The target is a urokinase plasminogen activator surface receptor-like protein from the fish Cyprinodon variegatus. Its site is a broad surface of strands and flanking loops, where hydrophobic side chains mix with small polar ones.

Target sequence: MFLFTLVLGVLLLQKADTLDCYECTPDPYGTCKEGQTTCEPVFKQCAALKQVTFAESISPIEVKARGCGTPADCVEGSVNYGVSRAVVKSTCCSTNLCNSYPVISSNPPPNGRKCYTCVGENCGKTLQCLENENYCIKSVASSSGQTATLKGCASESVCLDLKTSLIKRLTNDTVTKNTGIKHYCCKGDFCNSASSASPALLLFLMPVFFMSYFS

The starting design, a 93-residue minibinder, is: GFFFFKFRGFFVFFFFFFFFPDDSAQKLYQEQAKRSFDFLKKELKKAKKKKGGTEEERELRALMHPLFFQIAISGVDVDDDLLSDMIKYHNAQ

The two are predicted to dock like this:
């Protein structure tokens, strides 16, 4: 009797401690066979992640995966440059088979915030920010004396914690420093307009003003 | 379209590089990403020699912005020549 009640108690604890999750790990072509797995005890939650990239003139690019997870897998973020937008969402939950894929809308509602965006060389165009895109962003790619500028809207997770919001590298901060691309975020409508004029250009124009004034 | 299928592996690599950095499968996805970068480098050089509104050129233009974004947020080391070619192509549009 004592041994039976002790064995039953252990079986109930083992059942309460196990977690089953939907599992799908995509191959390099973005496909996977949907299945289920019993998680190792270190995984206290299920996770499902989806990234969708929208761009003009192409079908949206979707990548998704799900499985056993940790709190570090509970990410979300959005960056919107107008002509393209990338959104990451996750579902994190702690009950068996709870990890349904999140829904990412192609036409989410504007949130009332406005930022500059670039259309060709014109970086003074207005972009209506969407959902949680509560920051303006400017991104500058530089290589071999050439630059390209992107402007738009971004979520707090992108702007305040770029490495954590989109996936954490377990190494130091060198990831973003080594790309030749720098990001500048600000809060406030149209706050991403700074540096449209170079300091050298401003210094070049100052003699013209002095000549006009003293003439 | 043609470029969409060829670049799908790059976006899968980015997803796994960021979300599963220590997974042994990441090495396989890194090799696929390298092939996609090499393909992009070849297509950008071809685009310098061609003019026109072909479907391939429209797809390449549409993918350039997402590729800038993915490279920027991933922090993946990109060949300086490739980044320079991407900037030049972007600025010429």
């Amino acid at each position: 009797m004592f041994l039976f009640t002790l064995v039953l108690g252990v079986l109930l604890l083992q059942k309460a401690d196990t977690l089953d999750c939907y599992e799908c790990t995509p191959d390099p072509y973005g496909t996977c066979k949907e299945g289920q797995t019993t998680c190792e005890p270190v995984f206290k939650q299920c996770a499902a992640l989806k990234q969708v990239t929208f761009a003009e003139s192409i079908s949206p690019i979707e990548v998704k995966a799900r499985g056993c997870g940790t709190p570090a897998d509970c990410v979300e973020g959005s960056v919107n440059y107008g002509v393209s937008r990338a959104v990451v969402k996750s579902t994190c939950c702690s009950t068996n088979l709870c990890n349904s894929y999140p829904v990412i809308s192609s036409n989410p509602p504007p949130n009332g915030r406005k930022c500059y965006t670039c259309v060709g060389e014109n970086c003074g165009k207005t972009l209506q920010c969407l959902e949680n895109e509560n920051y303006c962003i400017k991104s500058v790619a530089s290589s071999s004396g050439q630059t390209a500028t992107l402007k738009g809207c971004a979520s707090e997770s992108v702007c305040l914690d770029l490495k954590t919001s989109l996936i954490k590298r377990l190494t130091n901060d060198t990831v973003t420093k080594n790309t030749g691309i720098k990001h500048y975020c600000c809060k406030g409508d149209f706050c991403n307009s700074a540096s449209s004029a170079s300091p050298a250009l401003l210094l070049f124009l100052m003699p013209v003003f002095f000549m006009s004034y003293f003439s | 379209g043609f470029f969409f299928f060829k670049f799908r592996g790059f976006f899968v690599f980015f997803f796994f590089f960021f979300f599963f950095p220590d997974d042994s499968a990441q090495k396989l996805y890194q090799e696929q990403a390298k092939r996609s970068f090499d393909f992009l480098k070849k297509e950008l050089k071809k685009a310098k020699k061609k003019k026109g509104g072909t479907e391939e050129e429209r797809e390449l233009r549409a993918l350039m912005h997402p590729l800038f974004f993915q490279i920027a947020i991933s922090g993946v080391d990109v060949d300086d020549d490739l980044l320079s070619d991407m900037i030049k192509y972007h600025n010429a549009q």

All structures and binding effects described here are computed rather than measured. Each round edits the incumbent, the best binder so far.

Round 1 makes G9E+L63E. Binder loop residue Gly9 grazes target Pro28, while Leu63, in helix 2, rests against target Ile58. On evaluation, the result is predicted to be a far looser binder than the incumbent. Neither glutamate keeps a steady contact, and the binder shifts. A charge probably suits the hydrophobic Ile58 poorly, although either edit could be responsible.

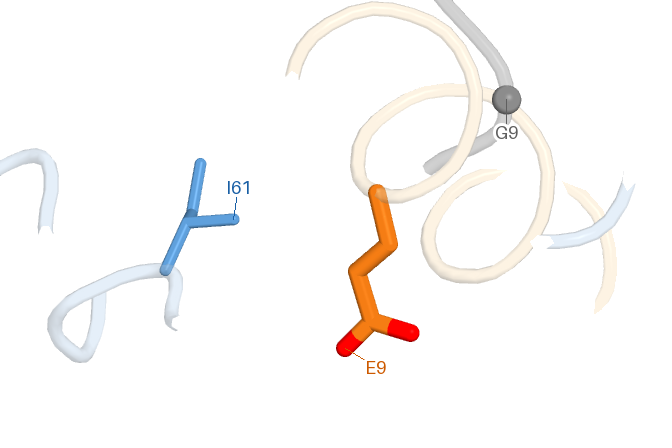
G9E near target Ile61, with the old binder laid onto the new pose, the old side chain gray, the new one orange and target residues blue. Dashes in these pictures mark polar contacts in a single prediction; the discussion ignores those that don't recur across predictions.

Round 2 makes R8S+Y29L+Q32L+I71V. The binder's Arg8 brushes the target's Pro28 loop. In helix 1, binder Tyr29 and Gln32 lie against Pro28, the tyrosine also hydrogen-bonding to the target's Pro26 backbone; in helix 2, Ile71 meets target Ile181. Predicted binding places this variant below the incumbent. Val71 only grazes Ile181 and the other three disengage, suggesting that the replacements lack reach or hydrogen-bonding ability.

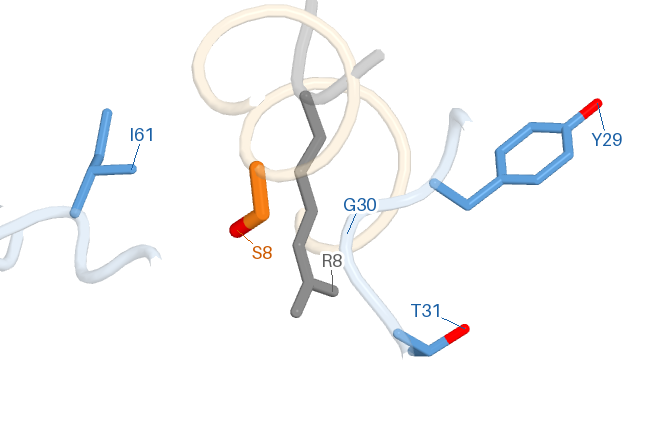
R8S beside target Tyr29, Gly30 and Thr31.

Round 3 makes A62Y+G75M. Binder Ala62, in helix 2, lightly touches target Ala55 through Ile58, and loop residue Gly75 skims target Arg169, Val175 and Thr179. Against the incumbent, modelled binding is weaker. Tyr62 meets target Ser57 and the Met75 backbone hydrogen-bonds to Arg169, but the binder moves and loses contacts elsewhere, perhaps displaced by the added bulk.

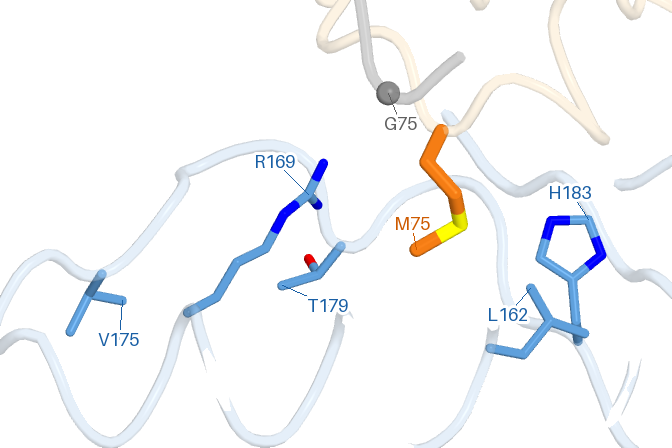
G75M among target Arg169, Val175 and Thr179.

For round 4, consider F4L+P66F+S74V+L83S. Binder Phe4 (strand 1) touches target Ile61, Pro66 (helix 2) target Thr53, Ala55 and Ser84, and Leu83 (helix 3) target Ser143 and Gly180; Ser74 has no steady partner. Predicted affinity is sharply lowered. The binder cannot be placed reliably, so contacts offer no explanation.

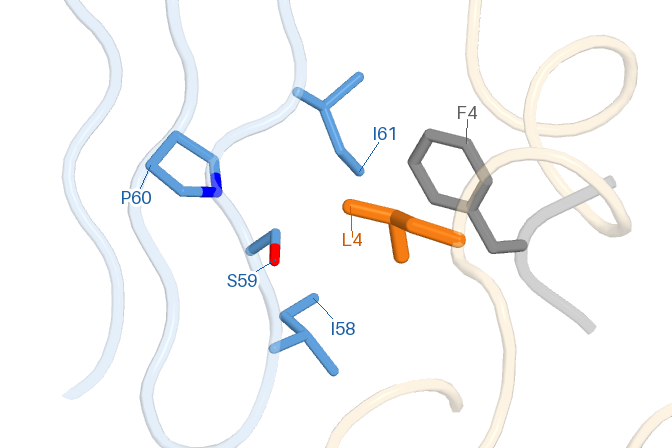
F4L beside target Ile58 through Ile61.

Round 5 makes F19G+H65S. Binder loop residue Phe19 lies on target Leu49, Val75 and Val88, and His65, in helix 2, on target Val83 and Leu150. The expectation is that binding is about unchanged. Gly19 disengages, Ser65 just reaches Leu150 and the binder shifts, so neither original side chain appears essential. The incumbent stays.

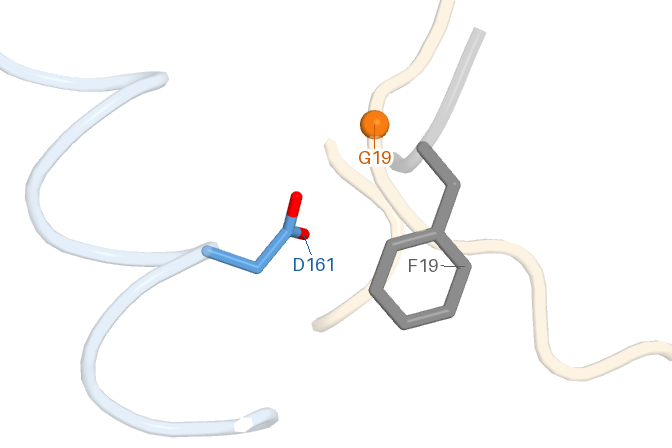
F19G near target Asp161, with the old binder overlaid on the new pose.

Round 6 makes F16A+F19L+V76T+L83N. In the binder's loops, Phe16 touches target Thr25 and Pro26, Phe19 covers its hydrophobic patch, and Val76 grazes target Thr179; Leu83 meets target Ser143 and Gly180. Computed binding strength seems far lower than the incumbent's, and no dependable complex emerges. As in round 4, Leu83 becomes polar, which suggests, without proving, that its hydrophobic packing matters.

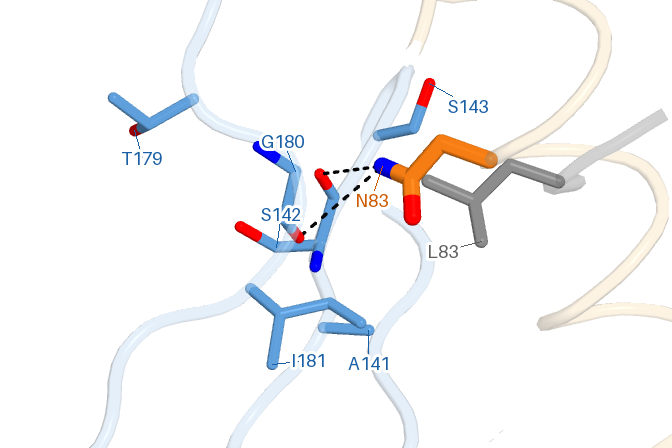
L83N among target Ser143, Gly180 and Ile181.

Round 7 evaluates F16M+F19R+D22L+L63N. Binder Phe16, Phe19 and Leu63 have partners including target Pro26, Val75 and Ile58, respectively; loop residue Asp22 has none. The result is predicted to be a looser binder. In a shifted pose, Met16 finds target Leu49, Arg19 brushes target Ala72 and Asp73, and Leu22 stays free. Asn63 scarcely reaches Ile58, again suggesting that polarity fits poorly there.

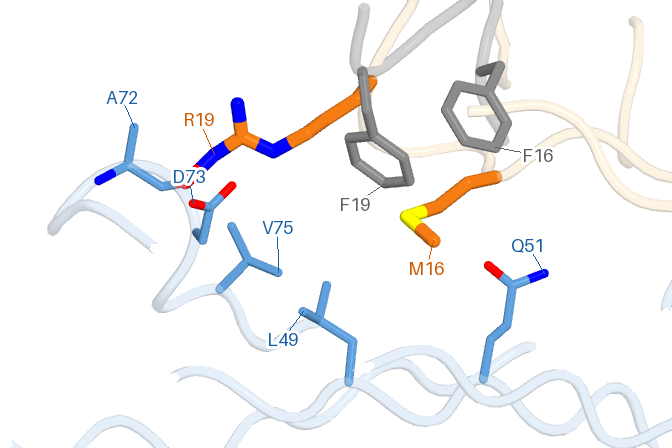
F19R+F16M near target Leu49, Ala72 and Asp73, with the old binder overlaid.

Round 8 makes F4V+F18I+F19D+S74A. The three binder phenylalanines touch target Ile61, Leu166 and the Val75 patch, respectively, while Ser74 is free. The prediction places this variant below the incumbent. Val4 pairs its backbone with target Pro28, Ile18 takes over target Val75 and Val88, and Asp19 and Ala74 hold nothing. Packing lost elsewhere as the binder shifts may outweigh the gains.

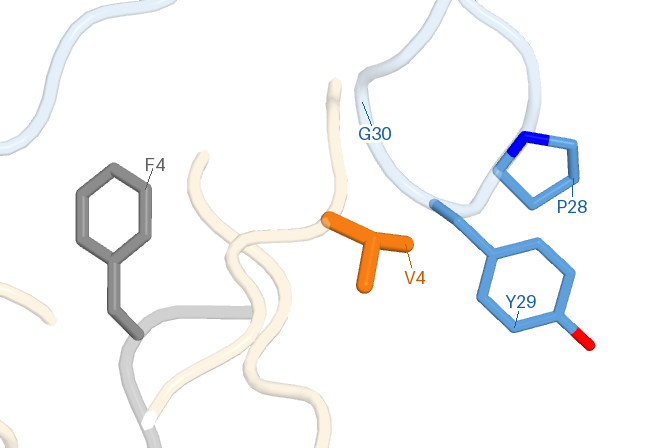
F4V beside target Pro28, Tyr29 and Gly30, with the old binder overlaid.

Round 9 makes F18I+D22L+Y29H+N91L. Binder Phe18 touches target Leu166 and Asp22 is free, while binder Tyr29 and Asn91 (helix 3) hydrogen-bond to the target backbone at Pro26 and Thr147. Against the incumbent, predicted binding is far weaker. Those bonds may be lost, but the placement is too uncertain to tell.

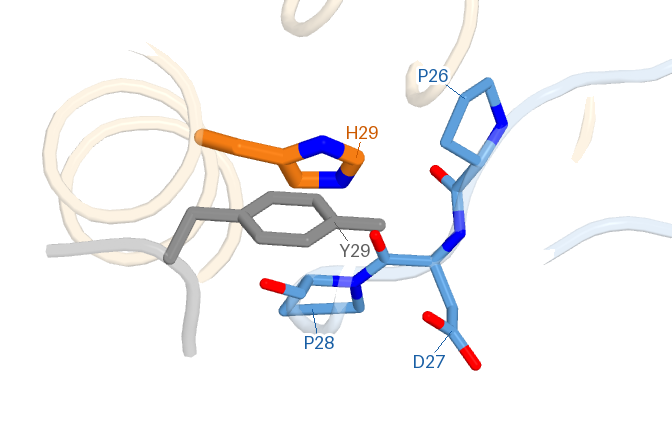
Y29H beside target Pro26, Asp27 and Pro28.

For round 10, consider F19R+Y29F+F68Y+D77T. Binder Phe19 and Tyr29 hold the contacts already described, Phe68 (helix 2) meets target Ala141, and loop residue Asp77 grazes target Asn178. Modelled affinity is lowered. Arg19 forms a salt bridge with target Asp73, Tyr68 adds target Leu150, and Thr77 bonds to the target's Lys177 backbone. These gains apparently cannot offset a shifted pose in which Phe29, lacking the hydroxyl, lets go.

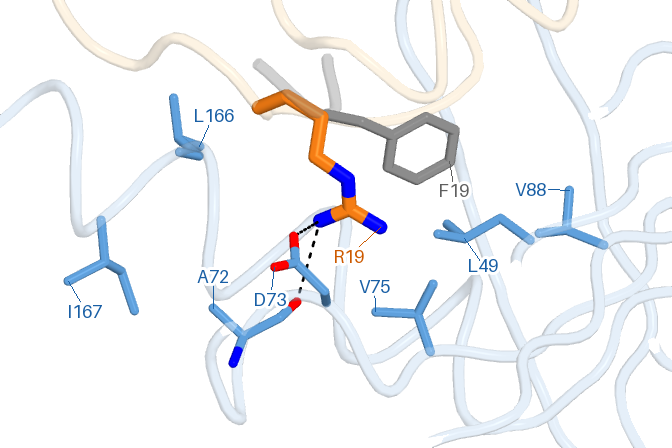
F19R among target Leu49, Asp73 and Val75.

Round 11 makes F10S+I73H. Binder Phe10, in strand 2, has no steady partner, and Ile73, in helix 2, touches target Leu162. The pair is expected to strengthen binding, and both edits enter the new incumbent. His73 keeps Leu162, adds target His183 and hydrogen-bonds to target Tyr81, so a polar ring plausibly suits this spot. Ser10 stays free but may contribute to a shift that brings binder Phe4 onto target Pro28 and Tyr29.

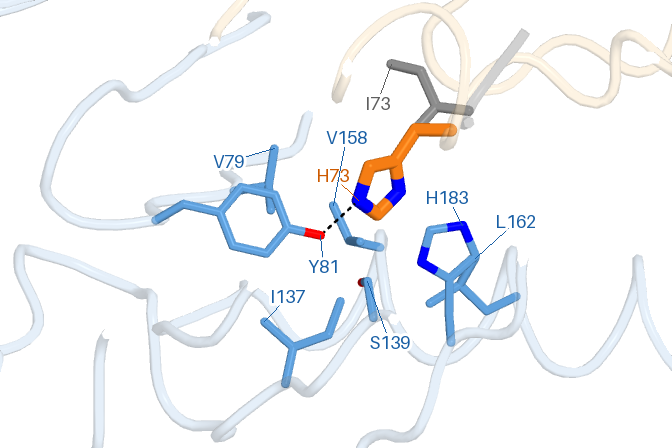
I73H among target Tyr81, Leu162 and His183.

Round 12 makes F4Y+F17T+F18Y+F20M. Binder Phe4 now lies on the target's Pro28 loop. In the binder's aromatic loop, Phe17 covers target Val79, Val88 and Val158, Phe18 shares the latter two, and Phe20 meets target Ser165. Computed binding strength seems lower than the incumbent's. Both tyrosines stay engaged, but Thr17 and Met20 detach. Threonine is probably too small and polar for the valine patch.

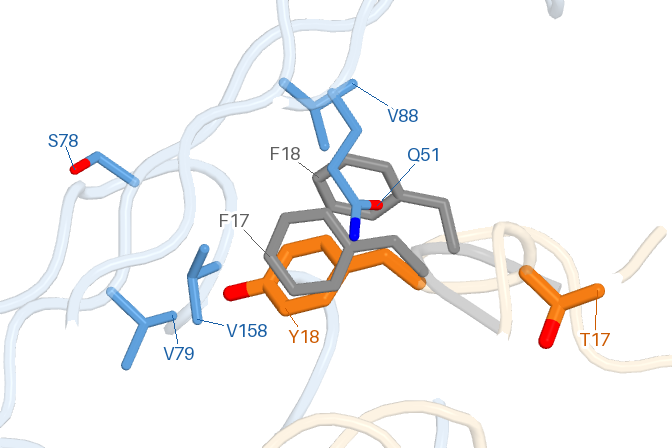
F18Y+F17T near target Val79, Val88 and Val158, with the old binder overlaid.

Round 13 evaluates F15K+F17Y+D80E+I87L. Binder Phe15 (strand 2) grazes target Gln51 and Phe17 covers the valines. In helix 3, the Asp80 backbone bonds to target Ser143, and Ile87 lies along the target's Ala141 to Ala148 segment. The result is predicted to be a far looser binder. Glu80 and Leu87 keep most contacts, but the pose shifts, Lys15 disengages and Tyr17 leaves the valines, perhaps because burying its hydroxyl is costly.

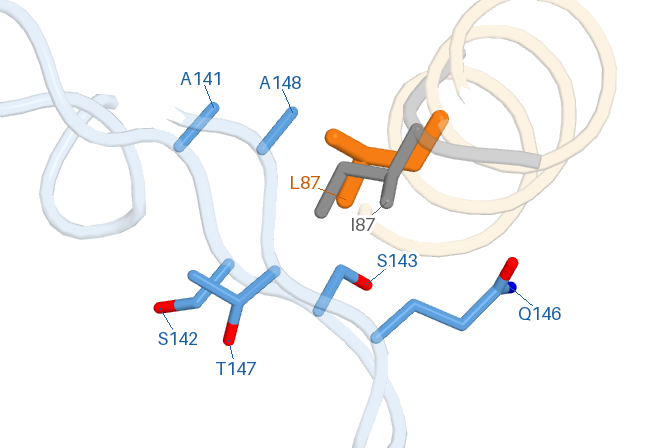
I87L against target Ala141, Ser143, Gln146 and Ala148.

Round 14 makes R8K+L63Y+P66I+V78I. Binder Leu63 touches target Ile58, and Pro66 target Thr53 and Ser84; loop residues Arg8 and Val78 are free. Predicted binding places this variant above the incumbent, and all four edits carry forward. Tyr63 and Ile66 both reach target Ile58 and Ile61, with Ile66 also on target Thr53 and Ala55. Lys8 stays free and Ile78 grazes target Asn178. Broader hydrophobic packing is the likely reason, though no edit is isolated.

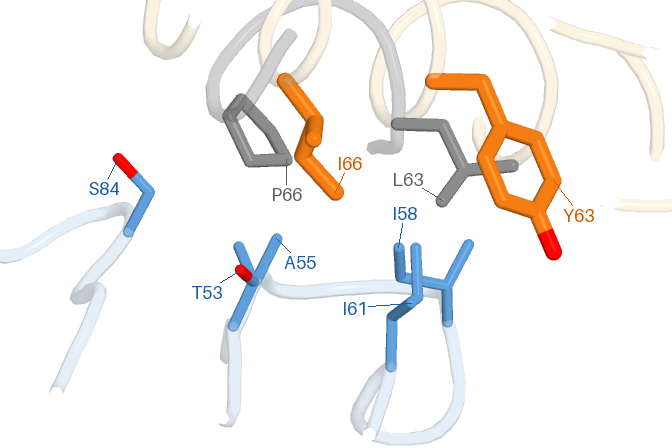
P66I+L63Y against target Thr53, Ala55, Ile58 and Ile61.

Round 15 makes F4S+F20P+F69E+I71V. Binder Phe4 holds target Pro28, Phe20 meets target Ser165, and Phe69 (helix 2) covers target Val79, Tyr81 and Ser84 through Ala86; Ile71 is now free. Against the incumbent, modelled binding is roughly equivalent, and the edits are not kept. Ser4 makes only light contact, and Pro20 and Val71 none. Glu69 keeps Tyr81 and hydrogen-bonds to Ser84, which may compensate.

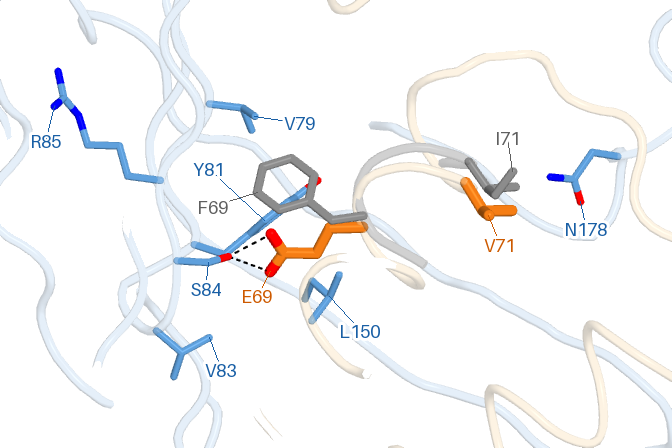
F69E+I71V near target Val79, Tyr81 and Ser84.

For round 16, consider F11Q+F15Y, both in strand 2. Binder Phe11 rests on target Tyr29, and the Phe15 backbone bonds to target Gln51. Predicted affinity is neither clearly raised nor lowered, so the incumbent stays. Gln11 keeps the packing and adds a hydrogen bond to that tyrosine, while Tyr15 only brushes Gln51, possibly an even trade.

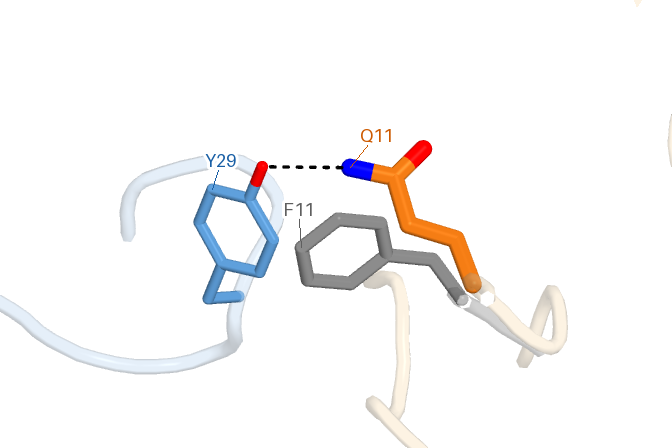
F11Q beside target Tyr29.

The best design comes from round 14. It carries R8K+F10S+L63Y+P66I+I73H+V78I and is predicted to bind far more strongly than the start, with a confidently modelled interface.

Final sequence: GFFFFKFKGSFVFFFFFFFFPDDSAQKLYQEQAKRSFDFLKKELKKAKKKKGGTEEERELRAYMHILFFQIAHSGVDIDDDLLSDMIKYHNAQ

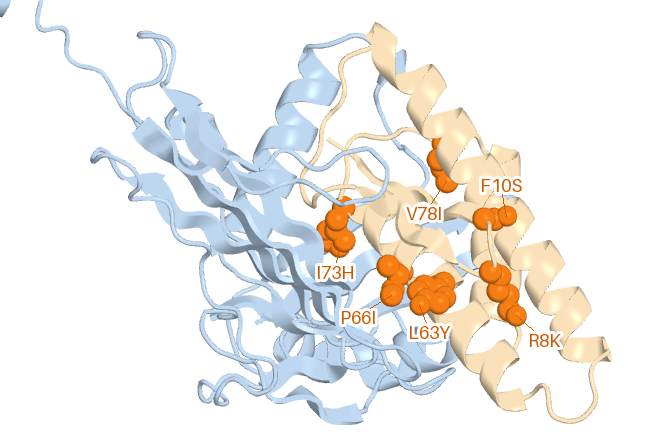
The final complex, with the target pale blue, the binder pale orange and side chains that differ from the start as orange spheres.

For this target, the predictions favor an interface carried by binder helices 2 and 3 and the aromatic loop. In helix 2, they favor aromatic Tyr63 and branched Ile66 against target Ile58 and Ile61, and a hydrogen-bonding ring, His73, beside target Tyr81. In helix 3, they favor aliphatic side chains at positions 83 and 87 around target Ser143, and in the loop, Phe17 over target Val79 and Val88. Binder positions 11, 65 and 69 appear to tolerate some polar replacements.

Because edits always come in groups, the cautions are inferences too. The predictions disfavor glutamate or asparagine at binder position 63, polar residues at 83, hydroxyl-bearing residues at 17, and added bulk at 62 and 75 together. Nor do they reliably reward a new hydrogen bond or salt bridge when packing is lost elsewhere.